# Tuning a minibinder against a Serratia DUF7716 protein

The target, a DUF7716 domain-containing protein from Serratia: MEEEIKMITLKLAEVLDNPEGIDWRHALYLPSNKETWNINVLALVMDPDDVDSDEPDADPEEVKKMGYMYVLTMQDVNSVVENIREQKNIISSEELYEALMFYYRNDAFIVV

The starting 70-residue minibinder: QRRRFVDFLIRIARRFVSSPAFDQLIEIVEELIAEAKEAAEGGDEEAEELLWFLKRLLRRLKRIRRQQEQ

A model of the two together, with the target as the first chain:
């Protein structure tokens, strides 16, 4: 059976609130225009290897058609969330977003 | 342990992103991907895991290069 959920659409806040509920081999995609990024942006999550291309960094047609770009694996997202949760007991959605963006830009965990 | 090494490698790579050696690193990773893909086509599960890892590494390296160009 090839009838499976290929792509999940949800708010980035929802991804960050419970990233462990998402397949860790999937990737997070956000709009290509980074000026639209915020905690409320709609995110796409799907298998980054679901492509017909031989190019190792090709994106699935589904996300390209929506004007979305690859950001991080869900494994990376989980690591970011686990890291900030180890640093603070109470974490706002905006703090989760800032931690995610810091990791994306620097390939290092934020220190708070 | 593998994740910590990757993060360390990436931070080192960022320090030489403007060097020709960075593009050589990308080319090496692309070659390793091609080799891992051939092995994975033969059913080698370790090669499939390596392929997945190398593809993620390539995306991170290309992101770093793209950031440098801005």
């Amino acid at each position: 059976m090839e009838e499976e959920i290929k792509m999940i659409t949800l708010k980035l806040a929802e991804v960050l609130d419970n990233p462990e509920g998402i397949d860790w081999r999937h990737a997070l995609y956000l709009p290509s225009n980074k000026e639209t990024w915020n905690i409320n942006v709609l995110a796409l999550v799907m298998d980054p290897d679901d492509v017909d291309s031989d190019e190792p960094d090709a994106d699935p047609e589904e996300v390209k058609k929506m004007g979305y770009m690859y950001v991080l694996t869900m494994q990376d997202v989980n690591s970011v969330v686990e890291n900030i949760r180890e640093q603070k007991n109470i974490i706002s959605s905006e703090e989760l977003y800032e931690a995610l963006m810091f990791y994306y830009r620097n390939d290092a965990f934020i220190v708070v | 342990q593998r994740r910590r090494f990757v993060d360390f490698l990436i931070r080192i790579a960022r320090r030489f992103v403007s060097s020709p050696a960075f593009d050589q690193l990308i080319e090496i990773v692309e070659e390793l991907i091609a080799e891992a893909k051939e092995a994975a086509e033969g059913g080698d599960e370790e090669a499939e895991e390596l392929l997945w890892f190398l593809k993620r590494l390539l995306r991170r390296l290309k992101r770093i290069r793209r950031q440098q160009e801005q």

The site was rich in acidic loop residues. Binder helix 3 laid Lys55, Arg59 and Lys62 against target Asp49, Asp59 and Asp57, while its Trp52 rested on target Trp24, Arg25 and Thr73. Binder Arg14, Arg60 and Arg63 converged on target Asp107, and binder Ile33 and Leu58 covered target Pro56.

Every structure and binding outcome here was computed, not measured. Each mutant was built on the best binder so far, called the baseline.

1. Arg59Val + Gln67Tyr seemed to hurt predicted binding badly. Binder Arg59 had paired with target Asp59, lain against Tyr70 and hydrogen-bonded to the backbone of Asp57 and Ala58, whereas binder Gln67 only grazed the surface. No reliable pose emerged, plausibly because valine lacks arginine's reach and charge.

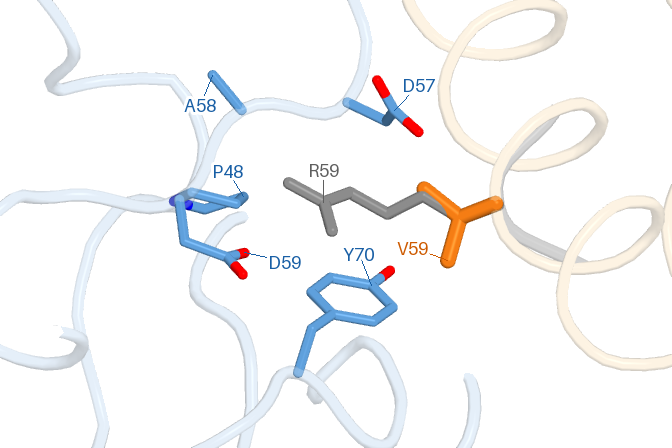
Arg59Val overlaid on the baseline pose near target Asp59 and Tyr70, with the old side chain gray, the new orange and target residues blue. Only one of the repeated predictions is pictured each time, with dashes for its possible hydrogen bonds; only those that persist from model to model count as bonds in the text.

2. The computed verdict on Leu58Gln + Arg59Asn was a large loss. Neutral polar groups replaced both the hydrophobic cover on target Pro56 and the charge facing target Asp59, and the binder could not be placed with confidence.

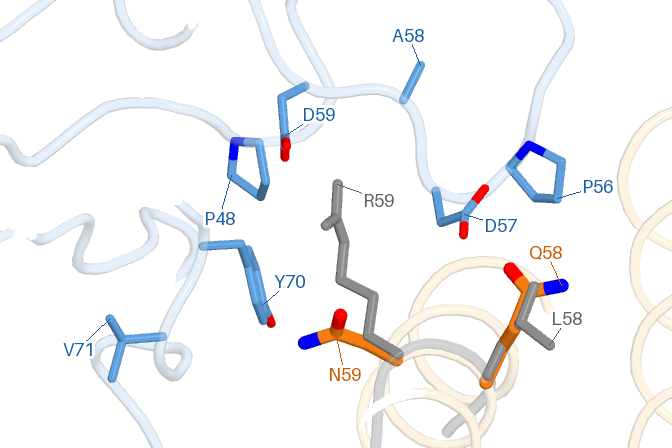
Leu58Gln + Arg59Asn overlaid on the baseline pose, near target Pro56 and Asp59.

3. With Leu58Ala + Arg59Lys, modelled engagement fell far below the baseline. The pose was uncertain although the charge was kept. Lysine may not reproduce arginine's hydrogen bonds, or alanine may be too small to cover target Pro56.

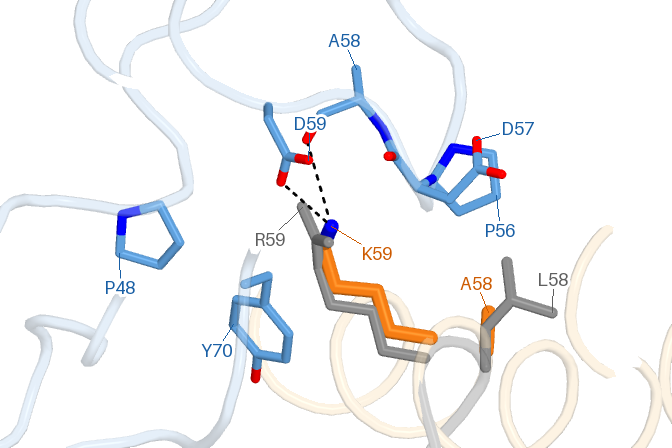
Leu58Ala + Arg59Lys beside target Pro56, Asp59 and Tyr70.

4. The predicted affinity of Ile10Val + Phe53Tyr came out ahead, making this the new baseline. On binder helix 3, Phe53 had lacked a steady partner, but tyrosine, with its added hydroxyl, hydrogen-bonded to target Gln75 and leaned against it. On helix 1, Val10 touched target Asp107 as isoleucine had. The new bond is a plausible cause, though neither mutation was tested alone.

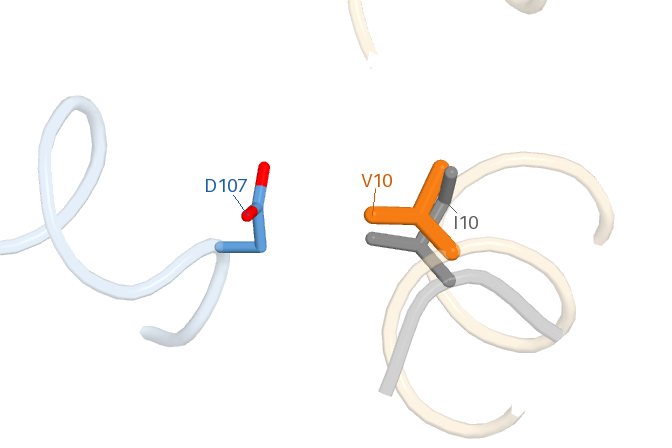
Ile10Val beside target Asp107.

5. Arg14Lys + Ile64Leu appeared to weaken modelled binding sharply. From helix 1, Arg14 had engaged target Arg105, Asn106 and Asp107, the last through a salt bridge. Lysine managed only a hydrogen bond to the Asn106 backbone, suggesting that this loop suits arginine's broad guanidinium group. Binder position 64 stayed marginal.

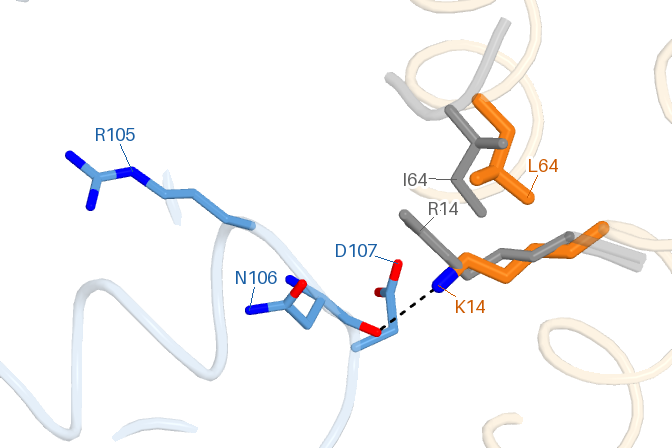
Arg14Lys + Ile64Leu beside target Arg105, Asn106 and Asp107.

6. For Ile33Val + Arg59Gly, the prediction was a heavy loss. Valine shortened a helix 2 side chain that had rested on target Pro56, and glycine removed the one reaching target Asp59. Glycine may also have loosened helix 3, but there was no dependable pose to inspect.

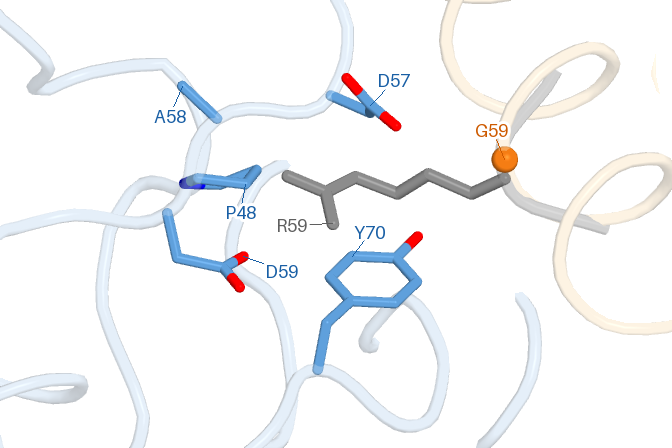
Arg59Gly overlaid on the baseline pose, near target Asp57, Asp59 and Tyr70.

7. Arg3Lys + Ala39Glu improved predicted engagement, and both were carried forward. On helix 1, Arg3 had contacted target Gln75 and Ser79. Lysine stayed against Gln75 and formed a salt bridge with target Asp76, perhaps a better use of the charge. Binder Gln67 also gained a hydrogen bond to the target Arg105 backbone, while Glu39 on helix 2 made no lasting contact.

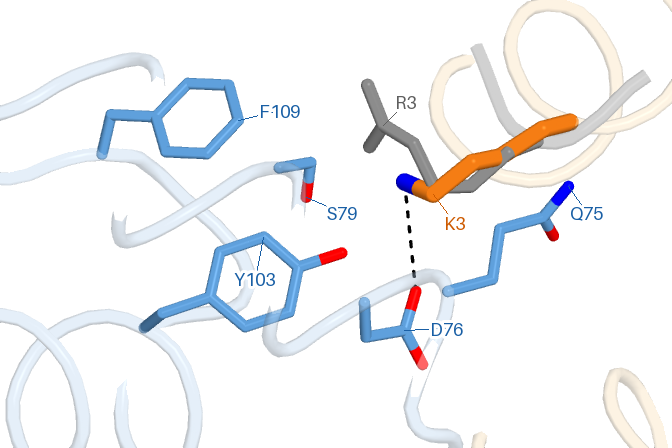
Arg3Lys beside target Gln75, Asp76 and Ser79.

8. The expected affinity of Leu25Tyr + Asp44Ser came out behind the baseline. Neither position, in helix 2 and a loop respectively, held the target before or after. Binder Arg63 lost its hydrogen bond to the target Val71 backbone, but the contacts did not reveal why.

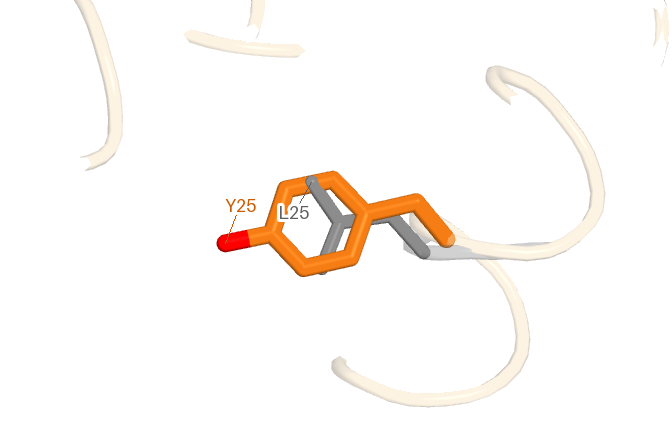
Leu25Tyr, with no target residue near enough to draw.

9. Lys3Glu + Lys37Glu looked very damaging to predicted binding. The lysines, on helices 1 and 2, had formed salt bridges with target Asp76 and Asp54, and both bridges vanished. Binder Glu3 hydrogen-bonded to target Gln75 and Ser79, apparently poor compensation for reversing charges opposite an acidic surface.

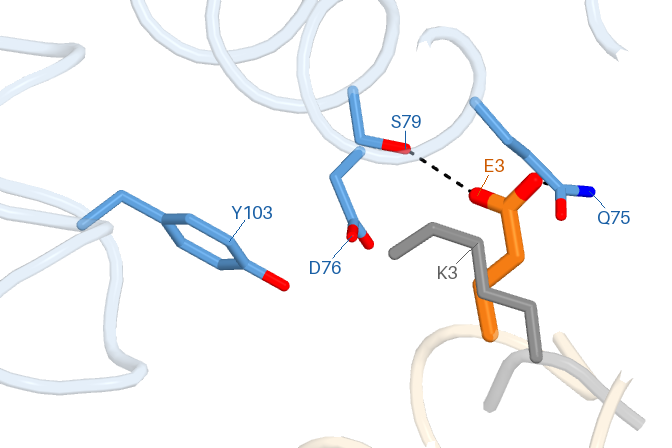
Lys3Glu beside target Gln75, Asp76 and Ser79.

10. Lys37His + Leu58Lys registered a large computed loss. Histidine, mostly neutral, replaced the partner of target Asp54, and lysine put a charge where leucine had covered target Pro56. The pose was unresolved, but positive charge did not appear freely movable along this loop.

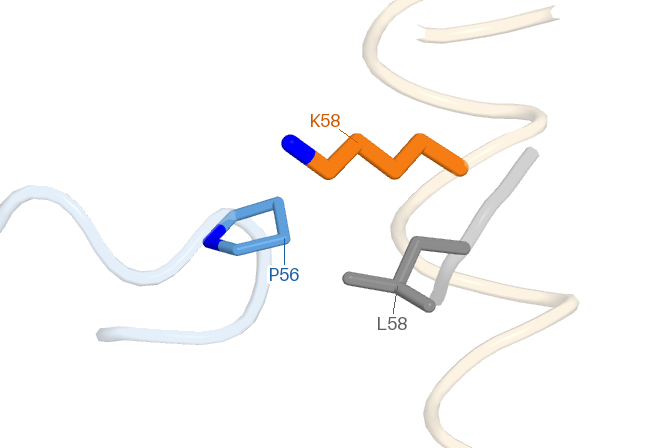
Leu58Lys beside target Pro56.

11. Arg14Lys + Tyr53Phe greatly reduced modelled engagement. This time binder Lys14 kept the salt bridge to target Asp107, but it lost arginine's contacts with target Arg105 and Asn106. Without the hydroxyl, binder Phe53 let go of target Gln75. Either loss could have mattered.

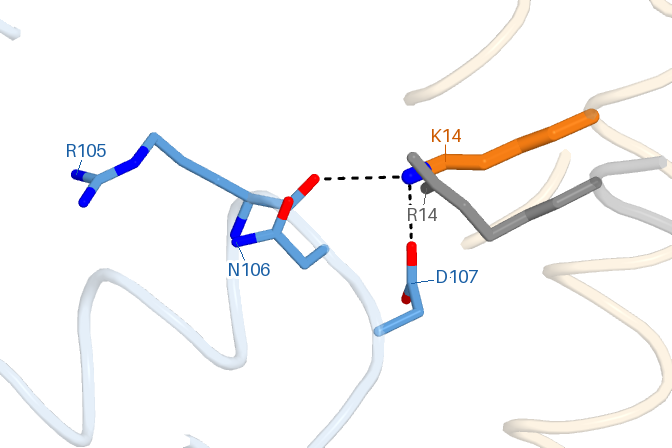
Arg14Lys beside target Arg105, Asn106 and Asp107.

12. In predicted affinity, Asp7Phe + Val10His finished far behind. On helix 1, phenylalanine removed a like charge near target Asp76 and settled against it and Gln75, while histidine kept valine's contact with target Asp107. Binder Lys3 lost its bridge to Asp76, although binder Arg60 gained one. The larger rings may have crowded this polar patch.

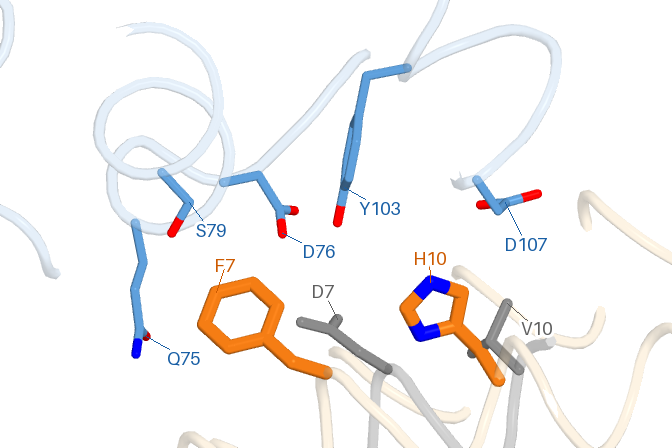
Asp7Phe + Val10His beside target Gln75, Asp76 and Asp107.

13. Lys3Asn + Arg56Glu seemed to cost a great deal of computed affinity. Asparagine gave up lysine's hold on target Gln75 and Asp76. On helix 3, Glu56 still touched target Thr73 but brought a negative charge near Asp76, so a lost attraction was probably compounded by repulsion.

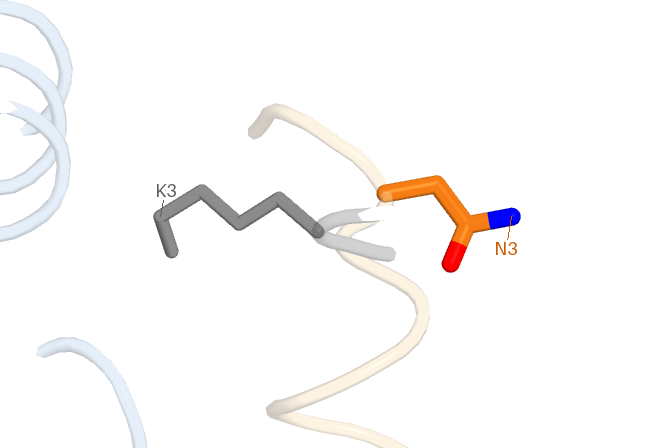
Lys3Asn, with the old binder overlaid on the new pose and no target residue near enough to draw.

14. The modelled verdict on Lys3Asn + Ile33Glu was a steep loss. No trustworthy pose remained. Besides removing a partner of target Asp76, the pair replaced the hydrophobic contact on target Pro56 with a carboxylate, likely unwelcome beside an aspartate-rich loop.

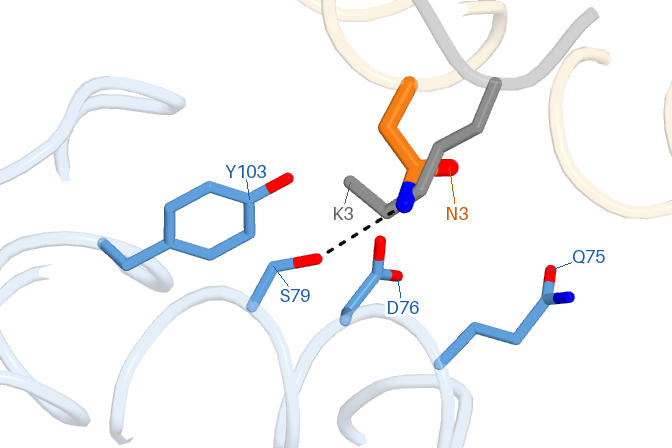
Lys3Asn beside target Gln75, Asp76 and Ser79.

15. Val10Ile + Tyr53Phe left predicted engagement far below the baseline. This undid mutant 4. Binder position 10 touched target Asp107 either way, but Phe53 released target Gln75, and binder Lys3 lost target Asp76. That again suggested a role for the tyrosine hydroxyl, without isolating it.

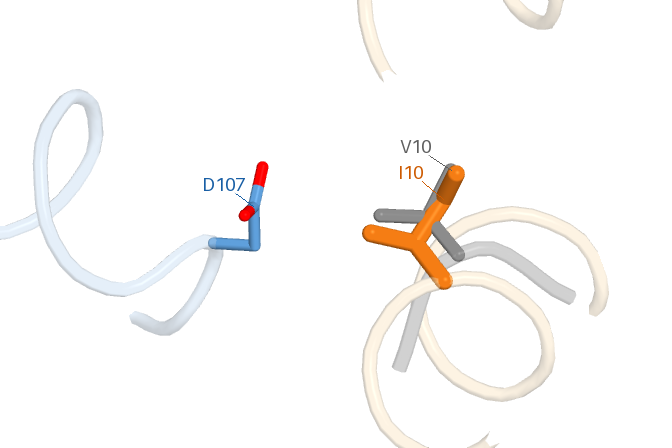
Val10Ile beside target Asp107.

16. Glu30Leu + Arg56Ser came out ahead in expected affinity and became the baseline. On helix 2, Leu30 brushed target Pro56, where glutamate had made no steady contact. Binder Ser56 only skimmed target Tyr70 and Thr73, giving up arginine's firmer contact with the latter, yet binder Arg60 gained a salt bridge to target Asp76 and packing against Tyr103. Shedding an acid near the acidic loop, or making room for Arg60, may have helped.

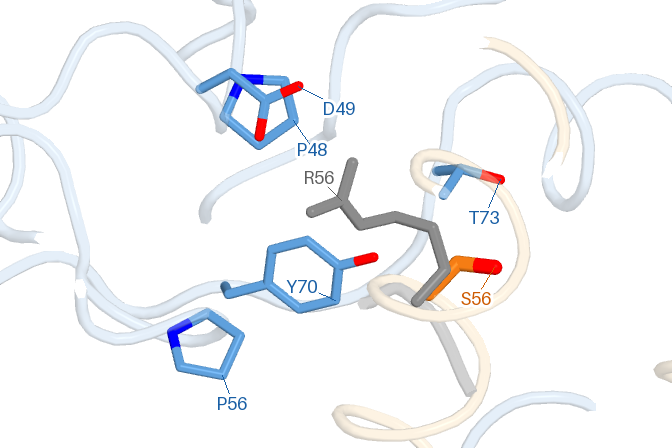
Arg56Ser beside target Pro56, Tyr70 and Thr73.

17. Lys3Tyr + Trp52Thr appeared to harm predicted binding severely. On helix 3, the broad ring of Trp52 had spanned target Trp24, Arg25, Thr73 and Gln75, whereas the small threonine reached only Trp24. Binder Tyr3 kept none of lysine's contacts, so two neighboring footholds eroded together.

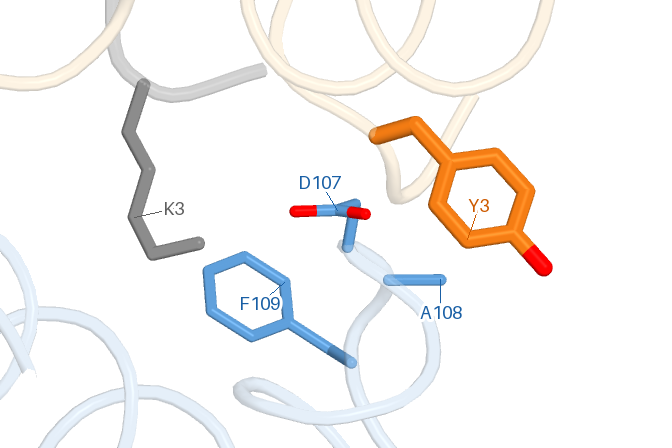
Lys3Tyr near target Asp107, Ala108 and Phe109, with the old binder overlaid on the new pose.

18. For Lys3Leu + Ile64Val, the computed result was a large loss. Leucine dropped lysine's contacts with target Gln75, Asp76 and Ser79, and binder Arg14 lost packing on target Asn106 and Asp107. Binder position 64 only grazed Asp107 before and after, making the missing amine the likelier cause.

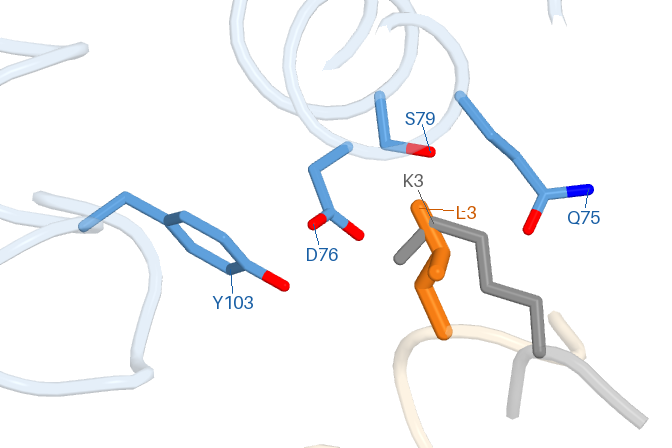
Lys3Leu beside target Gln75, Asp76 and Ser79.

The best design was mutant 16, predicted to bind far better than the start, with a confidently modelled interface. It carried Arg3Lys + Ile10Val + Glu30Leu + Ala39Glu + Phe53Tyr + Arg56Ser.

Its sequence: QRKRFVDFLVRIARRFVSSPAFDQLIEIVLELIAEAKEEAEGGDEEAEELLWYLKSLLRRLKRIRRQQEQ

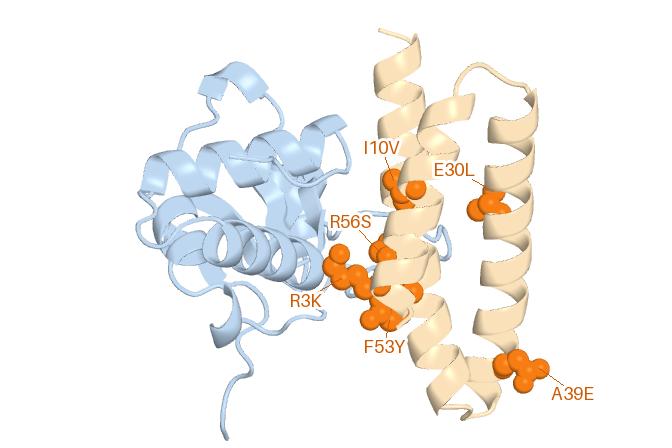
The final complex, with the target pale blue, the binder pale orange and side chains that differ from the start as orange spheres.

The mutations all came in pairs, so individual preferences remain inferences. Above all, the predictions favored well-placed positive charges: binder Lys3 facing target Asp76, Lys37 facing Asp54, Lys55 facing Asp49, Lys62 facing Asp57, Arg63 facing Asp107, and Arg60 bridging Asp76 and Asp107. At binder positions 14 and 59 they favored arginine, which combined a salt bridge with hydrogen bonds to the target backbone.

Around those charges, they favored hydrophobic Ile33 and Leu58 over target Pro56, a large aromatic Trp52 against target Trp24 and Arg25, and Tyr53 offering its hydroxyl to target Gln75. Small side chains sufficed at binder positions 10 and 56. The predictions argued against acids at binder positions 3, 33, 37 and 56, uncharged residues at 3, bulky rings at 7 and 10 together, and treating lysine as a ready substitute for Arg14 or Arg59.